# Side-chain swaps in a nanobody modelled against a MaoC family dehydratase

The surface that the nanobody covered on its target, a MaoC family dehydratase from Actinomycetes, consisted of three loop segments and the end of a helix. It combined nonpolar side chains with exposed backbone and several aspartates. All structures and binding outcomes described here were computed, and none came from an experiment.

Target sequence: MKRYARPELLVDEAGGQLGVSDWRPVTQRLVDEFAALTGDRQWIHTDPSRAAASPFGGTIAHGFLIASLVPSLLDEVVTVDGCVLVLNKGVERLSFDAAVPTGSRIRARIGVASARRRPRGYVECVYSSAIEVDGTADAACTMLVRYLYQAATGAAGS

Starting nanobody, numbered sequentially along the chain: QVQLVESVGGLVQPGDSLRLSCAASGPTVSRHVFAWFRQVPGKEREFVSHISRRGYGFYADSVEGRFTISRDSAKRTVYLQMNTLAPEDTAAYYCAASSLVPWDYRGPDAYSSWGQGTLVTVSS

Here is the predicted structure of the unmutated complex.
Amino acid sequence: MKRYARPELLVDEAGGQLGVSDWRPVTQRLVDEFAALTGDRQWIHTDPSRAAASPFGGTIAHGFLIASLVPSLLDEVVTVDGCVLVLNKGVERLSFDAAVPTGSRIRARIGVASARRRPRGYVECVYSSAIEVDGTADAACTMLVRYLYQAATGAAGS
Amino acid sequence: QVQLVESVGGLVQPGDSLRLSCAASGPTVSRHVFAWFRQVPGKEREFVSHISRRGYGFYADSVEGRFTISRDSAKRTVYLQMNTLAPEDTAAYYCAASSLVPWDYRGPDAYSSWGQGTLVTVSS
């Protein structure tokens, strides 16, 4: 866990690696809940018997489910204090490079692609995220996530 | 990464059968998917067969009905039974493996581990 007293300190981390999250299971229940929430009920995600006979060898998580977990996995790696607001402003170069089977464990490897001060007391940080699947060498999902931090009054005045 | 070693191929006549084996060693072999590809000199590797972690086989149209892929988890071995061989089946055959579940199992880029290859010749 990397802890920063204020968001401006992220500027010094540009180009570096911050660490990895803990392993998190991707359960069928989680996938079914995401399917119900989003309406993406394709059989490769929701029908274990049919998916078992497919080339995937079982159900697989939605790519967008995996991407949507990145903010909470990032929270296991980085804590930034002194903020009144944290916003996700964008995602760049999102790639789904392999399927994530249900029952797998995933973790996020987090780095800082760039970080800079912005007008009116904001700090922009672009994190790199690589989702690793337990037992594999390559990432299954990679992306850049643009965060915008609004510094709290007193904390920003250092 | 797993390591893969194919059995010796051979020279056979049209209509003959041949069985190839691929011994796999390394971490997490049981969670890997496997494939056979083949290559004629001067051409790209061509998909032949894929086997899922559950043991279901999938085939290129040109070999379906004639070839059977199987796996024996206890022996850490993948097999390709090739029946009714024809001169068009002449190629170097490669065993391939991936610890990831690929989107397109027919693409050679889906696989990170490869055997050295073994030559199968069907006389014309």

In the starting model, the binder's CDR2 loop lay along target residues Ala53 to Gly57. In CDR3, Val101 formed a backbone-to-backbone hydrogen bond with target Ala99, and Trp103 lay against target Phe56, Ile60 and Phe96 to Ala99. Each design was made from, and compared with, the best one so far, called the parent.

## 1. p.Ser52Phe

With p.Ser52Phe in CDR2, predicted binding was greatly reduced. Ser52 had only grazed target Ser54, Pro55 and Gly57, and the variant could not be placed on the target with confidence. A phenyl ring may have been too large for the space beside this loop.

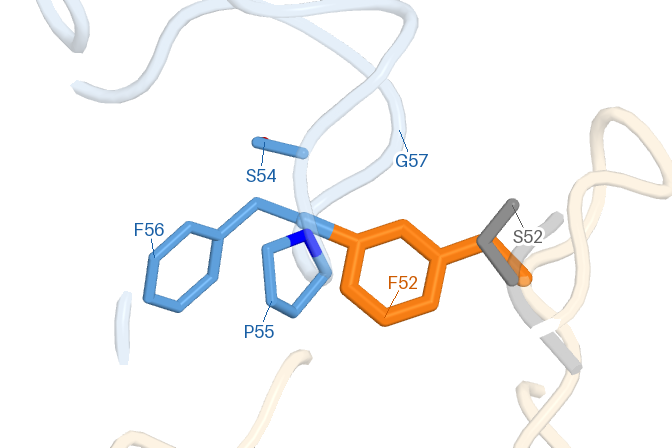
The p.Ser52Phe swap, with the old side chain in gray, the new one in orange and target Ser54 to Gly57 in blue. Here and below, any dashes link polar atoms that lie close in one sampled model; the text counts only contacts that most of the models share.

## 2. p.Arg54Tyr, p.Tyr56His, p.Ser99Ala

Combining p.Arg54Tyr and p.Tyr56His in CDR2 with p.Ser99Ala in CDR3 put the design far behind in the prediction. In the parent, Arg54 hydrogen-bonded to the backbone of target Gly57, Tyr56 rested on target Ala53, and Ser99 met target Thr136. No reliable complex emerged, and the loss could not be assigned to any one swap.

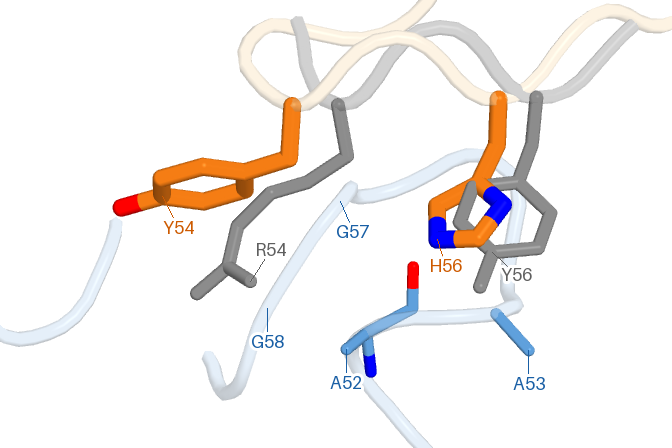
The p.Arg54Tyr and p.Tyr56His swaps beside target Ala52, Ala53, Gly57 and Gly58.

## 3. p.Leu100Arg

With p.Leu100Arg in CDR3, predicted binding was improved. Leucine had lain against target Ala98, Thr136 and Asp138. Arginine contacted target Asp97, Ala98 and Asp138, forming a hydrogen bond to the Asp97 backbone and a salt bridge with Asp138. A long, positively charged side chain probably suited this acidic patch better than a hydrocarbon. This design became the parent.

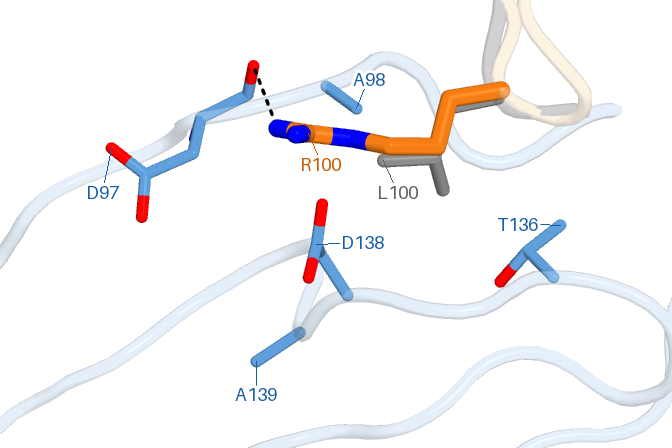
The p.Leu100Arg swap among target Asp97, Ala98, Thr136, Asp138 and Ala139.

## 4. p.Thr28Met, p.Tyr56Phe, p.Ser99Thr

When p.Thr28Met in CDR1 was joined by p.Tyr56Phe and p.Ser99Thr, the modelled interface deteriorated sharply. Thr28 had brushed target Gly135, while Tyr56 rested on target Ala52 and Ala53 and Ser99 on target Thr136. The variant's placement was too uncertain to show which change mattered.

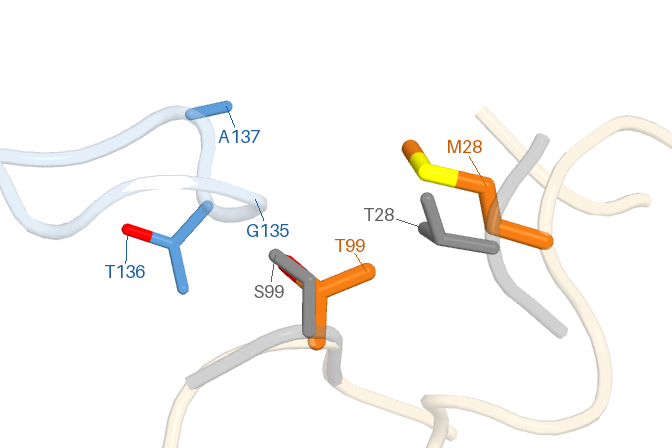
The p.Thr28Met and p.Ser99Thr swaps near target Gly135, Thr136 and Ala137.

## 5. p.Tyr56Phe

On its own, p.Tyr56Phe left predicted binding essentially unchanged, and the parent was retained. Either ring lay against target Ala52 and Ala53 at the helix end, so the hydroxyl appeared dispensable. The loss in design 4 therefore probably involved one or both of its other swaps.

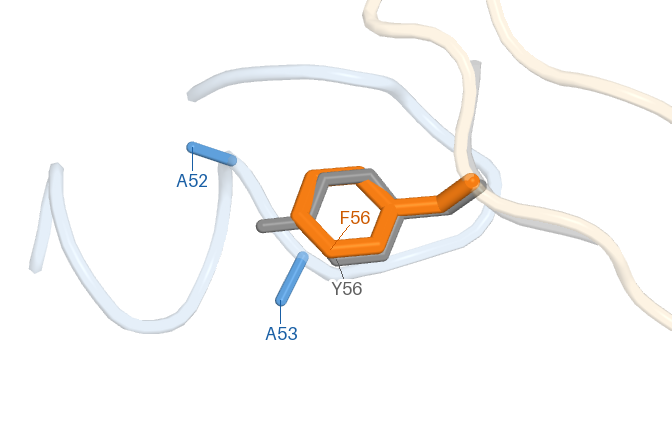
The p.Tyr56Phe swap beside target Ala52 and Ala53.

## 6. p.Ser99Phe

The single swap p.Ser99Phe was predicted to be very harmful. Serine had sat against target Thr136, whereas phenylalanine yielded no dependable binding arrangement. This suggested a close fit that relied on the size or polarity of serine.

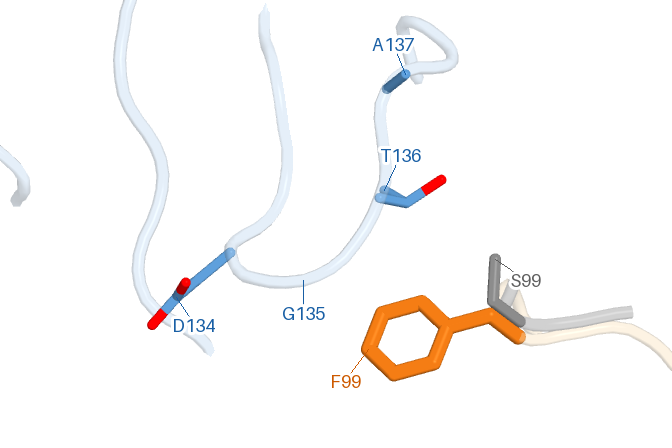
The p.Ser99Phe swap alongside target Asp134 to Ala137.

## 7. p.Ser52Tyr

The design carrying p.Ser52Tyr came out far behind in the prediction. Serine had made only glancing contact with target Ser54, Pro55 and Gly57, yet with tyrosine the binder could not be reliably positioned. As with phenylalanine, crowding by the ring was a plausible cause, and a hydroxyl offered no rescue.

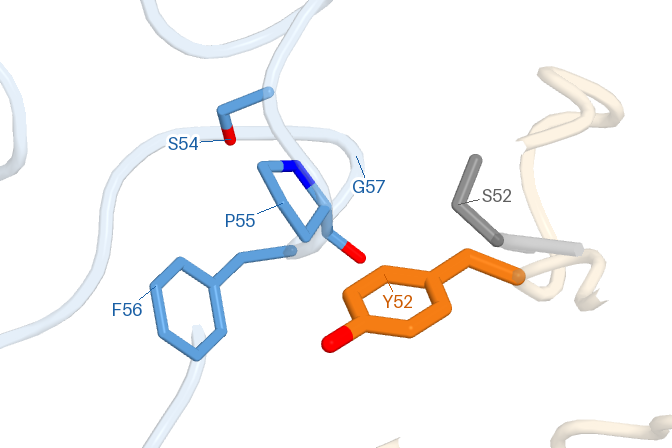
The p.Ser52Tyr swap next to target Ser54 to Gly57.

## 8. p.Arg31Tyr, p.Tyr56Gln, p.Pro102Asn

Together, p.Arg31Tyr, p.Tyr56Gln and p.Pro102Asn, one in each CDR, greatly reduced predicted binding. Arg31 had hydrogen-bonded to the backbone of target Asp134, Tyr56 had covered the target's helix end, and Pro102 had just reached target Phe56. The new contacts could not be established. Removing proline may have loosened CDR3, but that swap was not examined alone.

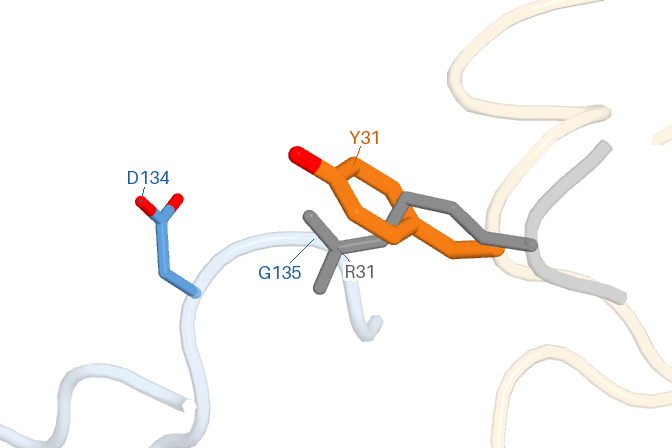
The p.Arg31Tyr swap near target Asp134 and Gly135.

## 9. p.Arg31Lys, p.Arg53Thr, p.Tyr56Asp

With p.Arg31Lys, p.Arg53Thr and p.Tyr56Asp, the design came out behind in the prediction. Lys31 lacked the hydrogen bond to target Asp134, and Thr53 in CDR2 gave up a marginal contact with target Pro101. Asp56 only skimmed target Ala52 and Ala53, perhaps because a short, charged side chain was a poor partner for methyl groups. Binder Arg54 gained a hydrogen bond to the backbone of target Ala52, which evidently did not offset the combined changes.

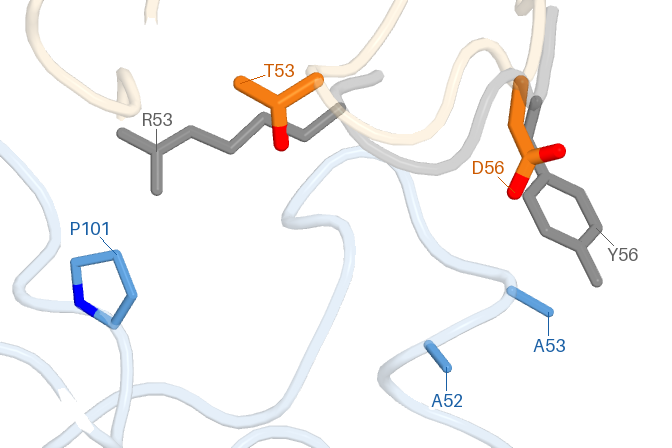
The p.Arg53Thr and p.Tyr56Asp swaps with target Ala52, Ala53 and Pro101.

## 10. p.Ser52Leu, p.Arg54Leu, p.Ser99Leu

The swaps p.Ser52Leu, p.Arg54Leu and p.Ser99Leu were jointly predicted to be highly harmful. Ser52 had bordered the target loop around Pro55, Arg54 had leaned on target Gly57, and Ser99 on target Thr136. No trustworthy complex was obtained. Branched nonpolar side chains may have fitted poorly near exposed loop backbone, although their separate effects were unresolved.

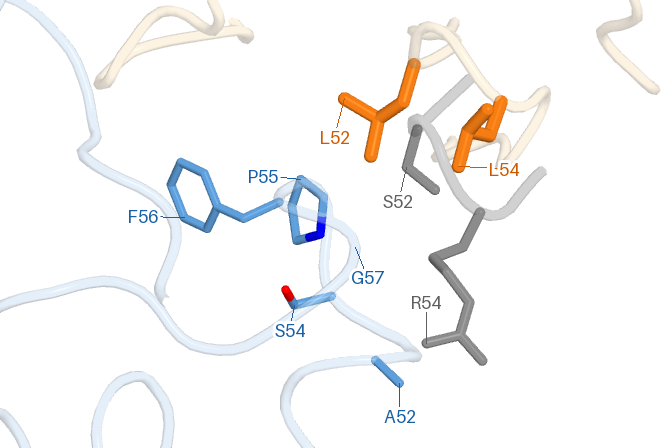
The p.Ser52Leu and p.Arg54Leu swaps beside target Ala52 and Ser54 to Gly57.

## 11. p.Ser52Asn, p.Arg100Tyr, p.Pro102Phe

After p.Ser52Asn, p.Arg100Tyr and p.Pro102Phe, the modelled interface deteriorated severely. Ser52 and Pro102 had scarcely met the target, whereas Arg100 had engaged the backbone of target Asp97 and the charge of Asp138. Neutral tyrosine could not supply that salt bridge, which was one possible explanation. With the variant's position uncertain, however, no swap could be singled out.

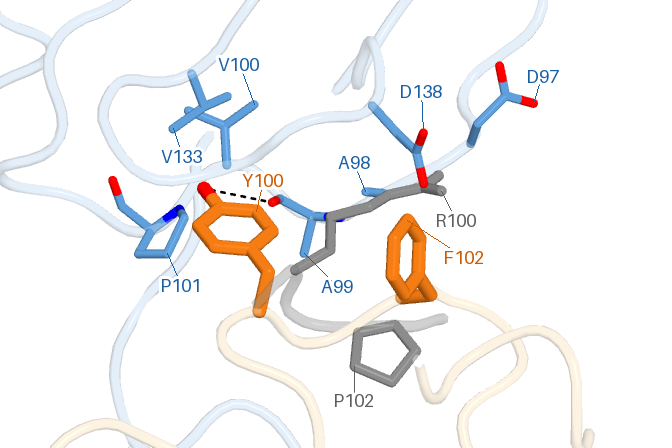
The p.Arg100Tyr and p.Pro102Phe swaps with target Asp97 to Pro101, Val133 and Asp138.

## 12. p.Arg31Leu

In CDR1, p.Arg31Leu was predicted to be harmless but offered no clear gain, so it was not carried forward. The hydrogen bond to target Asp134 disappeared, and leucine made no lasting contact. Elsewhere, binder Ser52 settled against target Pro55, and binder Arg53 hydrogen-bonded to the backbone of target Phe56 and Gly57. Either the lost bond mattered little or these contacts made up for it.

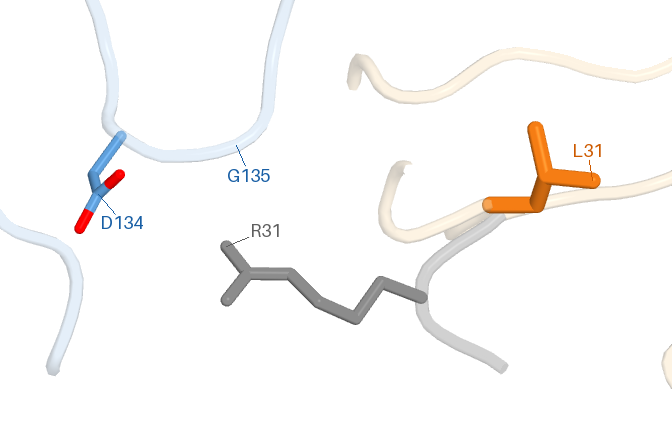
The p.Arg31Leu swap near target Asp134 and Gly135.

## 13. p.Trp103Phe

The design carrying p.Trp103Phe in CDR3 came out ahead in the prediction and became the parent. Phenylalanine kept the contacts with target Phe56 and Phe96 to Ala99, but lost tryptophan's contact with Ile60 and its hydrogen bond to the Phe96 backbone. The contacts alone did not explain the gain, though the smaller ring may have sat more comfortably between the two target loops.

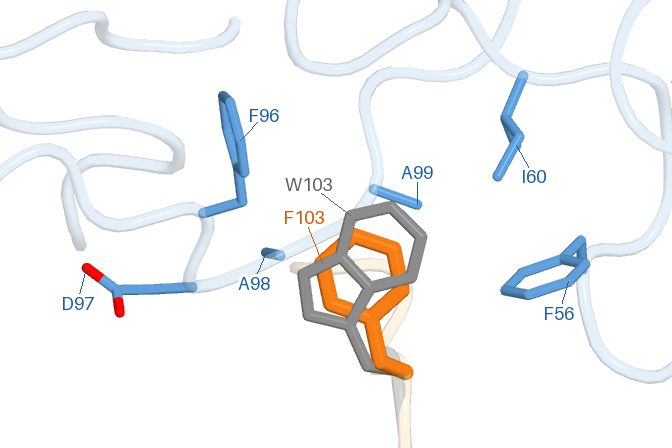
The p.Trp103Phe swap among target Phe56, Ile60 and Phe96 to Ala99.

## 14. p.Ser52Asn, p.Tyr56Leu, p.Phe103Tyr

Together, p.Ser52Asn, p.Tyr56Leu and p.Phe103Tyr improved predicted binding, and all were carried forward. Asn52 turned a glancing contact into a hydrogen bond with the backbone of target Ser54. Leu56 rested on target Ala53 but no longer on Ala52, and Tyr103 touched the same residues as phenylalanine had. The new hydrogen bond was a plausible contributor, although no variant isolated it. Asn52 had also appeared in design 11, suggesting that the loss there depended on the residues accompanying it.

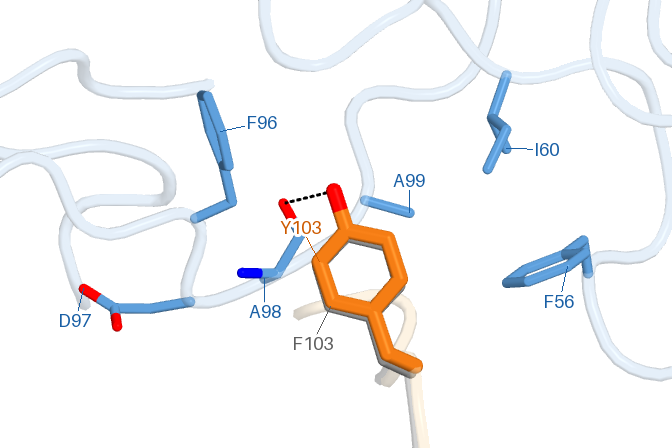
The p.Phe103Tyr swap among target Phe56, Ile60 and Phe96 to Ala99.

## 15. p.Phe58Trp

With p.Phe58Trp in CDR2, predicted binding was about the same, and the parent was kept. Tryptophan preserved the contacts with target Ser54 and Pro55 and extended to Ala53, while binder Asn52 came to rest against target Pro55. The added contact brought no evident benefit, so phenylalanine apparently sufficed.

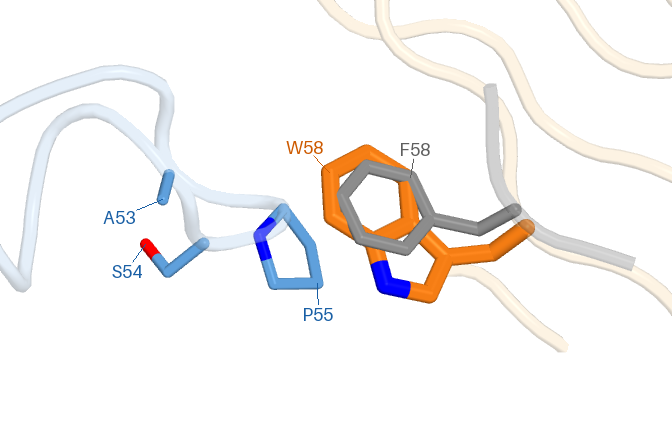
The p.Phe58Trp swap beside target Ala53, Ser54 and Pro55.

## The resulting nanobody

Design 14 was the best overall, differing from the start by p.Ser52Asn, p.Tyr56Leu, p.Leu100Arg and p.Trp103Tyr. It came out far ahead of the starting nanobody in the prediction, and its interface was modelled with moderate confidence.

Final sequence: QVQLVESVGGLVQPGDSLRLSCAASGPTVSRHVFAWFRQVPGKEREFVSHINRRGLGFYADSVEGRFTISRDSAKRTVYLQMNTLAPEDTAAYYCAASSRVPYDYRGPDAYSSWGQGTLVTVSS

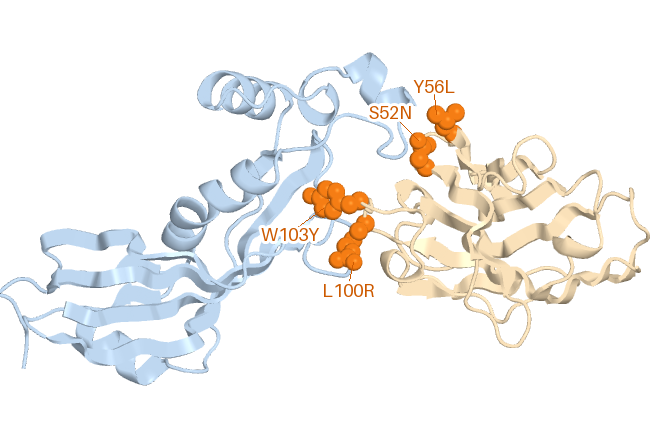
The whole final complex, with the target in pale blue, the binder in pale orange and side chains that differ from the start as orange spheres.

## What the predictions favored

CDR3 carried much of the modelled interface. At binder position 100, the predictions favored arginine over leucine beside target Asp138. In the final model, however, Arg100 lay against that residue without the earlier salt bridge and hydrogen-bonded to the backbone of target Ala139, so reach and hydrogen bonding may have mattered as well as charge. Position 103 suited a single aromatic ring against target Phe56 and Phe96: phenylalanine outperformed tryptophan, and tyrosine was part of the best combination. Ser99 met target Thr136 and hydrogen-bonded to the Ala137 backbone. Val101, paired with the backbone of target Ala99, and Tyr105, on target Pro55, were never varied.

In CDR2, the predictions favored a small polar residue at position 52, with asparagine reaching the backbone of target Ser54. They accepted an aromatic residue or leucine at 56, against the target's helix end, and phenylalanine or tryptophan at 58. Arg54 remained beside target Gly57.

The clearest things to avoid were phenylalanine or tyrosine at binder position 52 and phenylalanine at 99, each predicted to be very harmful alone. Other replacements of Ser99, loss of Arg54, Arg100 or Pro102, and histidine, glutamine or aspartate at 56 occurred only in combinations that fell behind, so the predictions weighed against them less conclusively.